# Tuning a nanobody against a fungal DRBM domain

How does a binder grip a surface where greasy side chains, charged groups and exposed backbone lie side by side? Covering nonpolar atoms is generally favorable, but polar groups that lose their water need new partners. That is the problem posed by this site, formed mainly by strands and helix, on a DRBM domain-containing protein from Peniophora sp. CBMAI 1063.

Target sequence: MSSEYQEGIDYIMLLNNNLGRTRQLQGFQWQLTQNGPPNAPVHHAIALLNGQVIGHSEGKSRNAAKRRAAFFALVHLRHL

Starting nanobody (VHH): EVQLVESGGGLVRAGGSLRLSCAASLRTGSLRHYTMGWFRQDPGKEREFVAAIVWSIGITSYPDSVKGRFTISKDNARNAVYLQMNNLKPEDTAVYYCAVISFSSASSTLTYYWGQGTQVTVSS

In silico complex, binder last:
């Protein structure tokens, strides 16, 4: 079964809620970085749970990368 | 779509070192958008995360149980990752699996590819 990314859904909030309910917030962190030329930066968001990469995406902005990485983290956690 | 071959396992005494290797073969494309890493498993137990590297940016991560003792690195030309394991302990004994994790934005899919594993045994 596959899940589709939908614009307008707050995947970051959904992920935080899931981690809170499952008592996993303490083990969770974001790593946010960027590379590429200044006029076309590529933002990276990496969702880590106890050091494990459970979501990663690139985006045109920090928040766009975070939203999609959060979507993948939710798929990993089997809540989508 | 991705095939993984691990090597470098074996028997070593506590306090010793081993270096594992994993080469990825892709039918098409590159590892640019992938995370590679290592997991381990004892018989009858769940697979445990050991190390990861985000291919495109080189960020590495580890659980507390191996931090400071294990180091993951990559070789872009060979599409390979290595796990240097130092100061080995009997509890590190396991089958070690190489993994590639694809977070495909184009298809909105998360896919895991696994190697067949290599045995690491640490004796007292």
């Amino acid at each position: 079964m596959s899940s589709e990314y939908q614009e307008g859904i707050d995947y970051i909030m959904l992920l935080n809620n899931n981690l809170g309910r499952t008592r996993q917030l303490q083990g969770f962190q974001w790593q946010l970085t960027q590379n590429g030329p200044p006029n076309a930066p590529v933002h990276h968001a990496i969702a880590l749970l106890n050091g494990q990469v459970i979501g990663h995406s690139e985006g045109k902005s920090r928040n766009a990368a975070k939203r999609r990485a959060a979507f993948f983290a939710l798929v990993h956690l089997r809540h989508l | 779509e991705v095939q993984l071959v691990e090597s470098g396992g074996g028997l070593v005494r506590a306090g010793g070192s081993l270096r594992l290797s994993c080469a990825a073969s892709l039918r098409t494309g590159s590892l640019r958008h992938y995370t590679m890493g290592w997991f381990r498993q004892d018989p009858g137990k769940e697979r445990e995360f050991v190390a990861a590297i985000v291919w495109s940016i080189g960020i590495t991560s580890y659980p507390d149980s191996v931090k400071g003792r294990f180091t993951i690195s990559k070789d872009n030309a060979r599409n390979a990752v290595y796990l240097q394991m130092n100061n080995l302990k009997p509890e590190d004994t396991a089958v070690y699996y190489c993994a590639v994790i694809s977070f495909s934005s184009a298809s909105s899919t998360l896919t895991y590819y696994w190697g067949q594993g290599t045995q690491v045994t640490v004796s007292s």

All structures and binding outcomes here are computed predictions, and none comes from an assay. Residues are numbered sequentially along each chain, not by an antibody scheme. Each round mutates the working design, meaning the best nanobody so far, and is judged against it.

## Round 1: S61W

Q: What happens when a small CDR2 serine becomes tryptophan?

A: The predicted effect is strongly negative. Binder S61 rests against target G51 and hydrogen-bonds to its backbone, whereas the mutant cannot be placed reliably on the target. Tryptophan removes the hydroxyl and is probably too bulky for so close an approach. S61 stays.

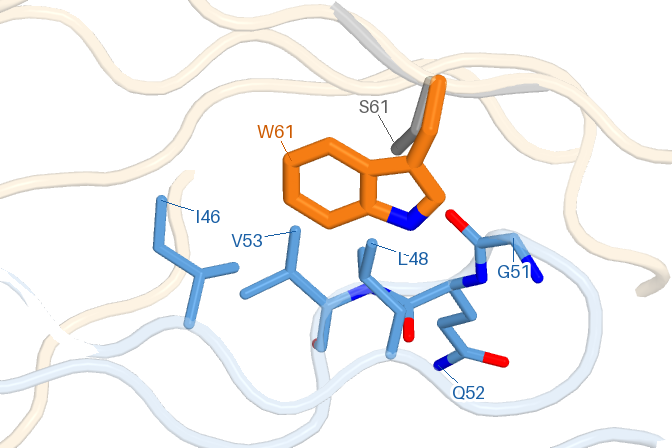
S61W laid onto the earlier pose, with the old side chain gray, the new one orange and target residues, including G51 and Q52, blue. Only one of the repeated predictions is pictured each time, with dashes for its possible hydrogen bonds; the text goes by what most predictions agree on, which may be fewer bonds.

## Round 2: T35I

Q: How does isoleucine fare in place of threonine in CDR1?

A: It comes out behind in the prediction and is dropped. Either side chain touches target V53, but binder S61 stops resting against target G51. The larger residue may nudge the neighboring interface out of position.

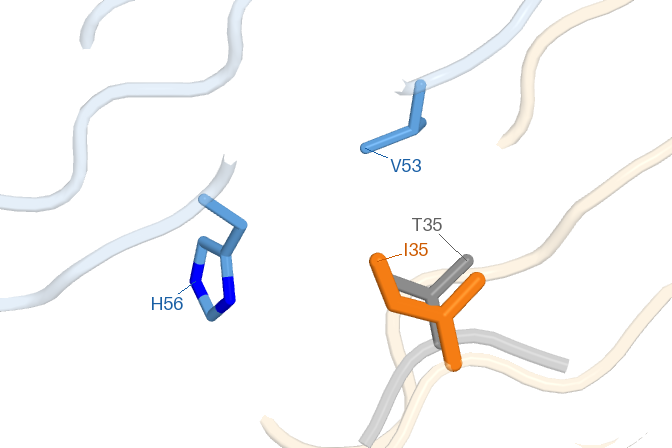
T35I beside target V53 and H56.

## Round 3: Y112G

Q: What follows from replacing this CDR3 tyrosine with glycine?

A: The mutant falls far behind in the prediction. Binder Y112 hydrogen-bonds to target H76, and with glycine no dependable complex emerges. Losing the bond, losing the ring and loosening the backbone could all contribute. Y112 stays.

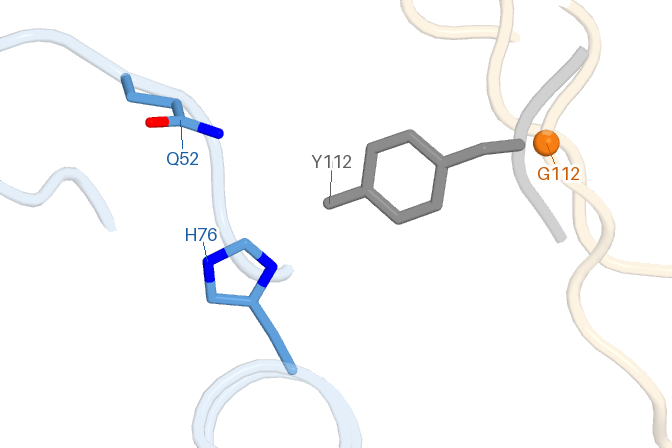
Y112G overlaid on the earlier pose, near target Q52 and H76.

## Round 4: S105R

Q: How does a long, positively charged side chain compare with serine at this CDR3 position?

A: The predicted effect is strongly positive, and S105R joins the working design. Serine hydrogen-bonds to target S57 and touches target R68. Arginine gives up that bond and lies against R68, bringing like charges together. These contacts do not explain the gain.

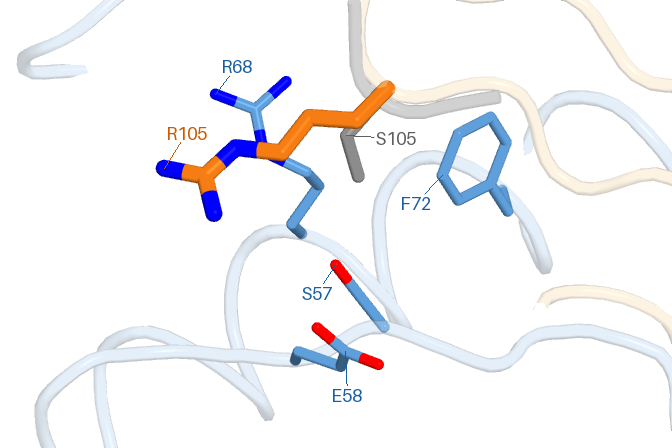
S105R among target S57, E58, R68 and F72.

## Round 5: S108W

Q: What does tryptophan do in place of another CDR3 serine?

A: It comes out ahead in the prediction and is kept. Serine touches target F71 and hydrogen-bonds to the backbone of target Y5. Tryptophan instead spreads across target Y5, R68, F71 and F72, and this broader cover plausibly outweighs the lost bond. Binder R105 also gains a salt bridge to target E58 and contact with F72.

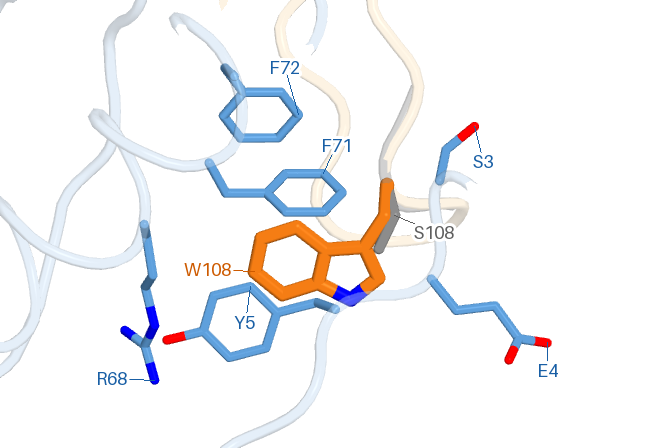
S108W with target Y5, R68, F71 and F72.

## Round 6: I59V/W108R

Q: What results from shortening a CDR2 isoleucine while turning the new tryptophan into arginine?

A: Together they have a large negative predicted effect, and neither is kept. Binder I59 lies against target Q31 and I46, and W108 covers the aromatic patch, but the double mutant has no trustworthy placement. Lost packing or added positive charge near target R68 could be responsible; this round cannot separate the mutations.

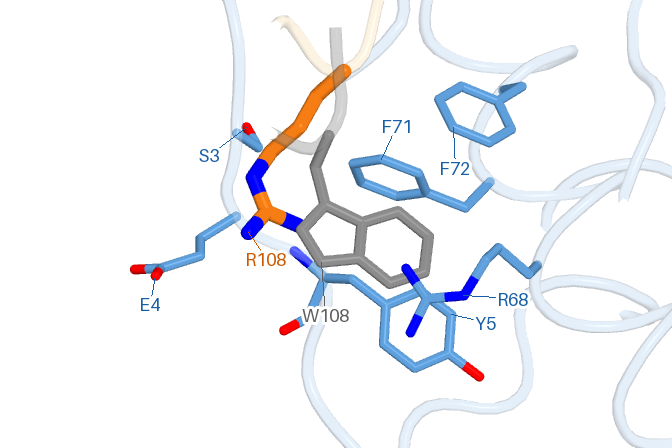
W108R with target Y5, R68, F71 and F72.

## Round 7: T35V

Q: Does it matter if this CDR1 threonine trades its hydroxyl for a methyl group?

A: The prediction is about level, so T35 stays. Valine keeps the contact with target V53, although binder I57 loses touch with target I46 and binder S61 no longer nestles against target G51. Valine and threonine are similar in shape, suggesting that size matters more here than the hydroxyl.

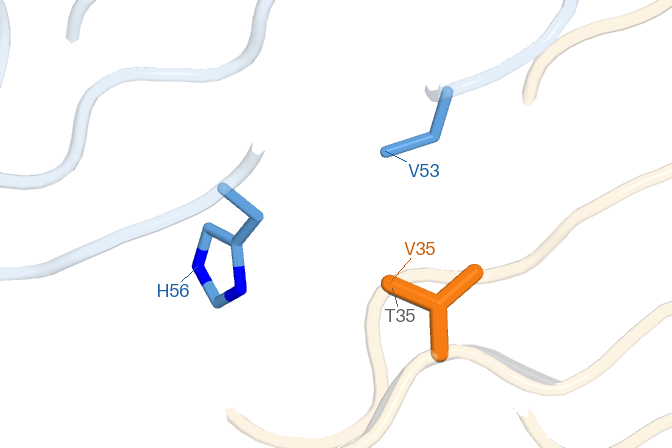
T35V beside target V53 and H56.

## Round 8: I57L

Q: What is the effect of exchanging isoleucine for its isomer in CDR2?

A: Leucine lands far behind in the prediction and is discarded. Binder I57 sits against target H44 and I46, while the mutant yields no convincing arrangement. Both residues are hydrophobic and alike in size, so the position of the branch probably matters.

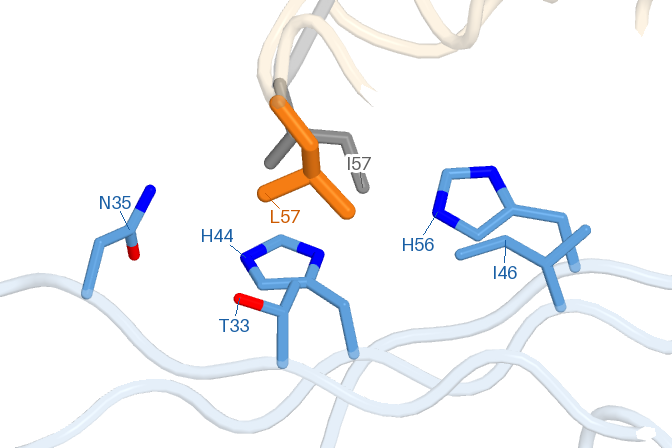
I57L near target T33, H44 and I46.

## Round 9: T35I

Q: How does this CDR1 mutation fare now that the binder carries R105 and W108?

A: Its predicted effect is again negative, and T35 remains. Isoleucine reaches target H56 as well as V53, but binder I57 loses contact with target I46. As in round 2, extra bulk seems to disturb the fit nearby.

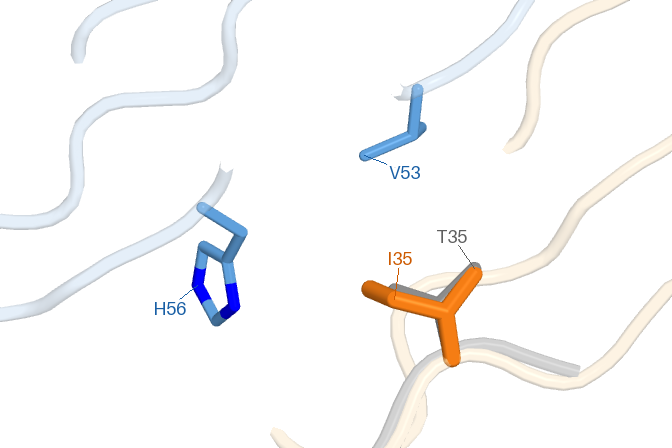
T35I with target V53 and H56.

## Round 10: F103Y

Q: What comes of adding a hydroxyl to this CDR3 ring?

A: Tyrosine comes out behind in the prediction, so F103 stays. Phenylalanine lies along target V53, I54, G55 and H56 and meets target F72. Tyrosine keeps most of this, exchanging its packing against V53 for a hydrogen bond to that residue's backbone.

Meanwhile, binder L110 loses target V75, and binder Y112 loses a hydrogen bond to target Q52. Accommodating the hydroxyl apparently costs more than the new bond returns.

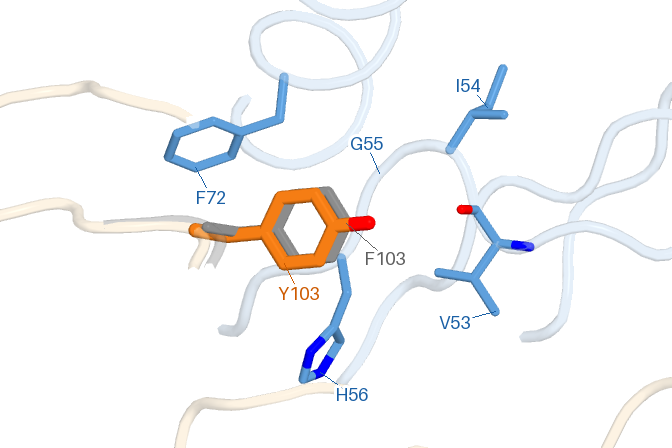
F103Y against target V53, I54, G55, H56 and F72.

## Round 11: R32Y/L110V

Q: How does a tyrosine in CDR1 combine with a shorter hydrophobic residue in CDR3?

A: The predicted effect is positive, and both mutations enter the working design. Binder R32 has no consistent partner, whereas Y32 hydrogen-bonds to target N35. Binder L110 touches target V75 and H76, while V110 meets F72 and V75.

Elsewhere, binder I57 gains target T33 and binder Y112 settles against H76, though the salt bridge from binder R105 to target E58 disappears. The new hydrogen bond or the adjusted packing may help, but neither mutation can be credited alone.

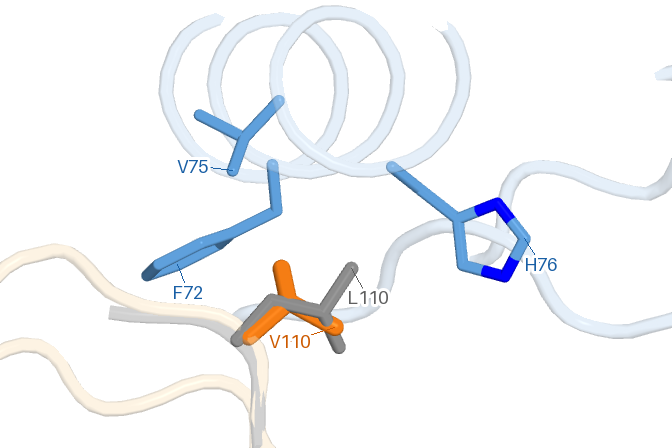
L110V beside target F72, V75 and H76.

## Round 12: I57H

Q: What happens with histidine at this CDR2 position?

A: The design drops far behind in the prediction, and I57 stays. Isoleucine now contacts target T33, H44 and I46; with histidine, the binding geometry is uncertain. A flat, polar ring is probably a poor substitute for a branched hydrocarbon here.

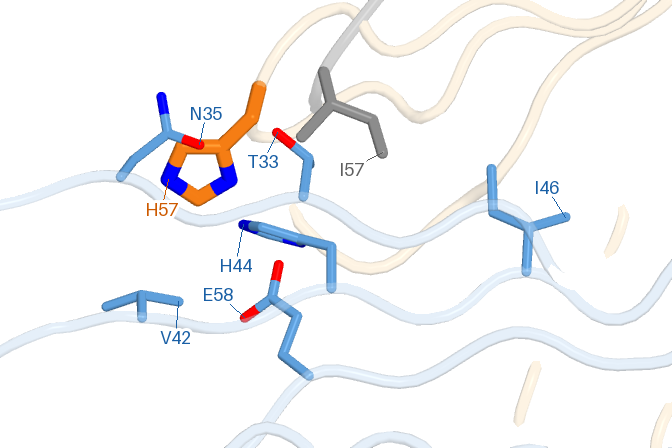
I57H near target T33, H44 and I46.

## Round 13: W108D

Q: How does a small acidic residue compare with the CDR3 tryptophan?

A: The two come out roughly even in the prediction, and W108 is retained. Tryptophan covers target E4, Y5, R68, F71 and F72. Aspartate still touches E4, Y5 and F71, hydrogen-bonds to the Y5 backbone and forms a salt bridge with R68. Polar interactions appear to compensate for the lost aromatic surface.

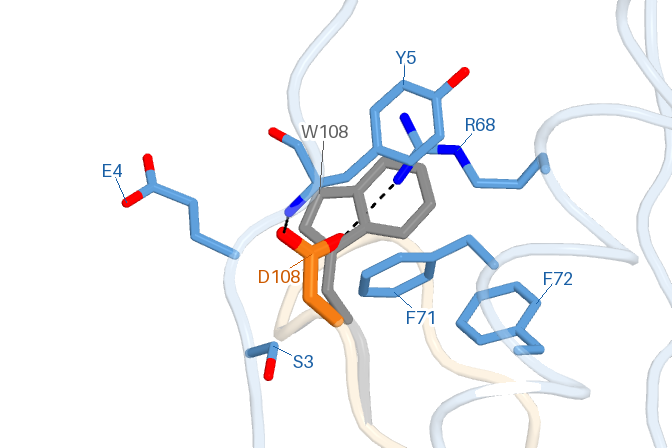
W108D among target E4, Y5, R68, F71 and F72.

## Round 14: I57Q

Q: What does glutamine do in place of this CDR2 isoleucine?

A: It has a strongly negative predicted effect and is rejected. Isoleucine's fit against target T33, H44 and I46 gives way to a complex that cannot be modelled with confidence. A flexible amide likely supplies neither the shape nor the nonpolar surface needed.

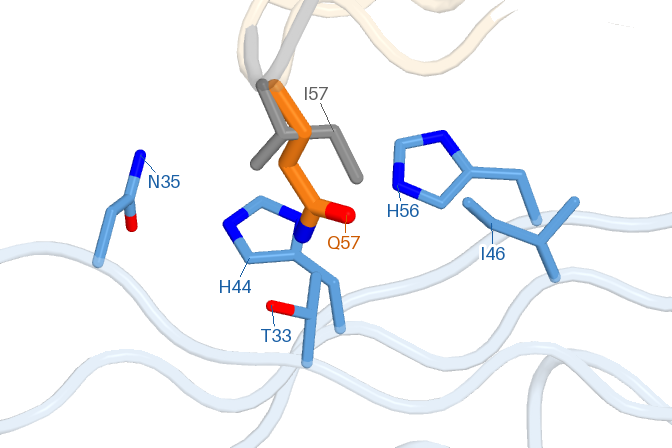
I57Q superimposed on the earlier pose, near target T33, H44 and I46.

## Round 15: I57M/F103G

Q: What is the outcome of pairing methionine in CDR2 with glycine in CDR3?

A: The pair finishes far behind in the prediction and is not carried forward. No reliable placement is found. Methionine reshapes the side chain facing target T33, H44 and I46, while glycine deletes the ring between target V53–H56 and F72. Either mutation, or both, could account for the loss.

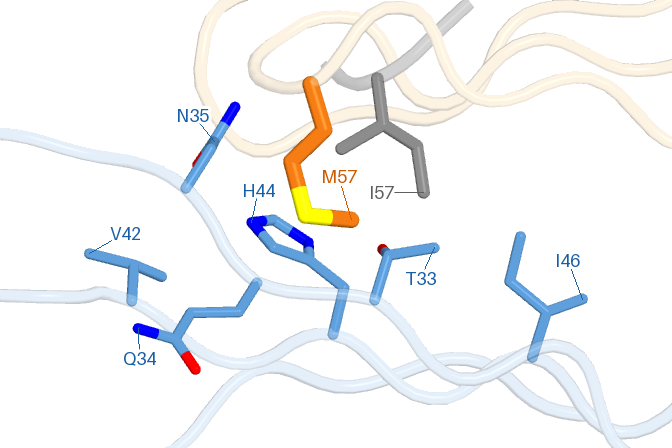
I57M near target T33, H44 and I46.

## Round 16: I59F

Q: How does an aromatic ring fare at position 59 of CDR2?

A: The predicted effect is about neutral, so I59 stays. Isoleucine touches target Q31, T33 and I46. Phenylalanine exchanges T33 for target L48, and binder I57 loses I46. The gains and losses may simply cancel.

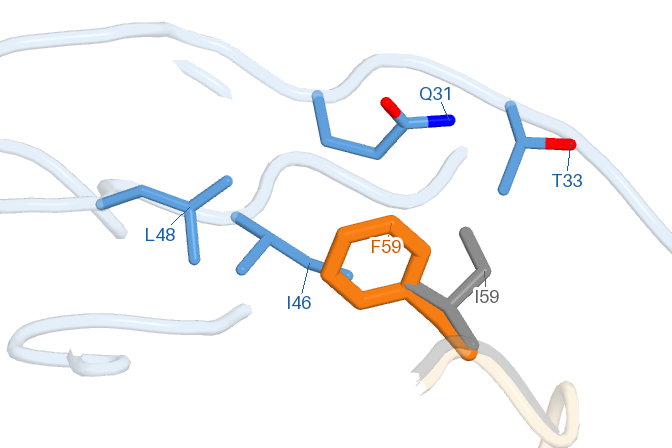
I59F with target Q31, T33, I46 and L48.

## Round 17: I59H

Q: What about a more polar ring at the same position?

A: Histidine is also about level in the prediction, leaving the working design unchanged. Like phenylalanine, it meets target Q31, I46 and L48 and gives up T33. This spot seems to accept rings of differing polarity.

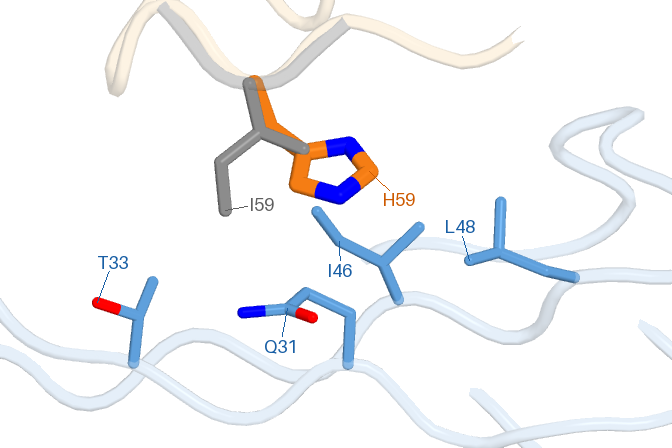
I59H with target Q31, T33, I46 and L48.

## The resulting design: R32Y/S105R/S108W/L110V

The best design overall is the one from round 11. It comes out far ahead of the start in the prediction, and its interface is modelled with confidence.

Final sequence: EVQLVESGGGLVRAGGSLRLSCAASLRTGSLYHYTMGWFRQDPGKEREFVAAIVWSIGITSYPDSVKGRFTISKDNARNAVYLQMNNLKPEDTAVYYCAVISFSRASWTVTYYWGQGTQVTVSS

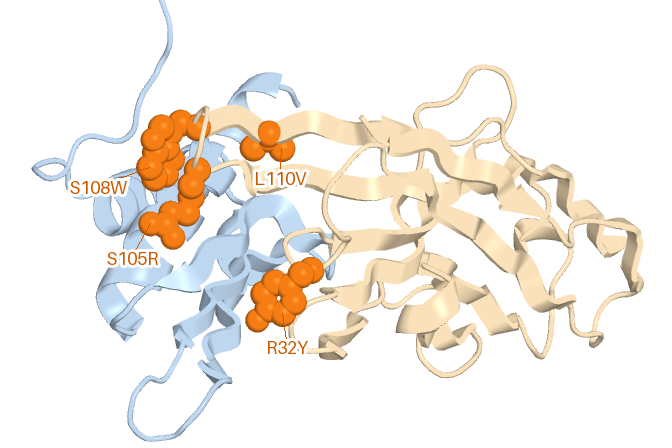
The whole final complex, with the target pale blue, the binder pale orange and the side chains of R32Y/S105R/S108W/L110V as orange spheres.

## What this target wants from a binder

Along the target's strands, the predictions favor a close match of shape. Binder position 57 prefers isoleucine against target T33, H44 and I46, and position 103 prefers phenylalanine between the strand and target F72. Binder position 35 suits a compact threonine or valine at target V53, while position 59 accepts isoleucine, phenylalanine or histidine.

On the helical side, the predictions favor arginine at binder position 105, for reasons the contacts leave unclear. Position 108 can take tryptophan to cover the aromatic patch or aspartate to pair with target R68. Binder V110, against target F72 and V75, is favored together with Y32, which reaches target N35. The models also support keeping binder S61 and Y112, which hydrogen-bond to the target's G51 backbone and H76, respectively.

The predictions argue against extra bulk at binder position 35, tryptophan at 61, tyrosine at 103, glycine at 112, and leucine, histidine or glutamine at 57. They also disfavor the combinations I59V/W108R and I57M/F103G.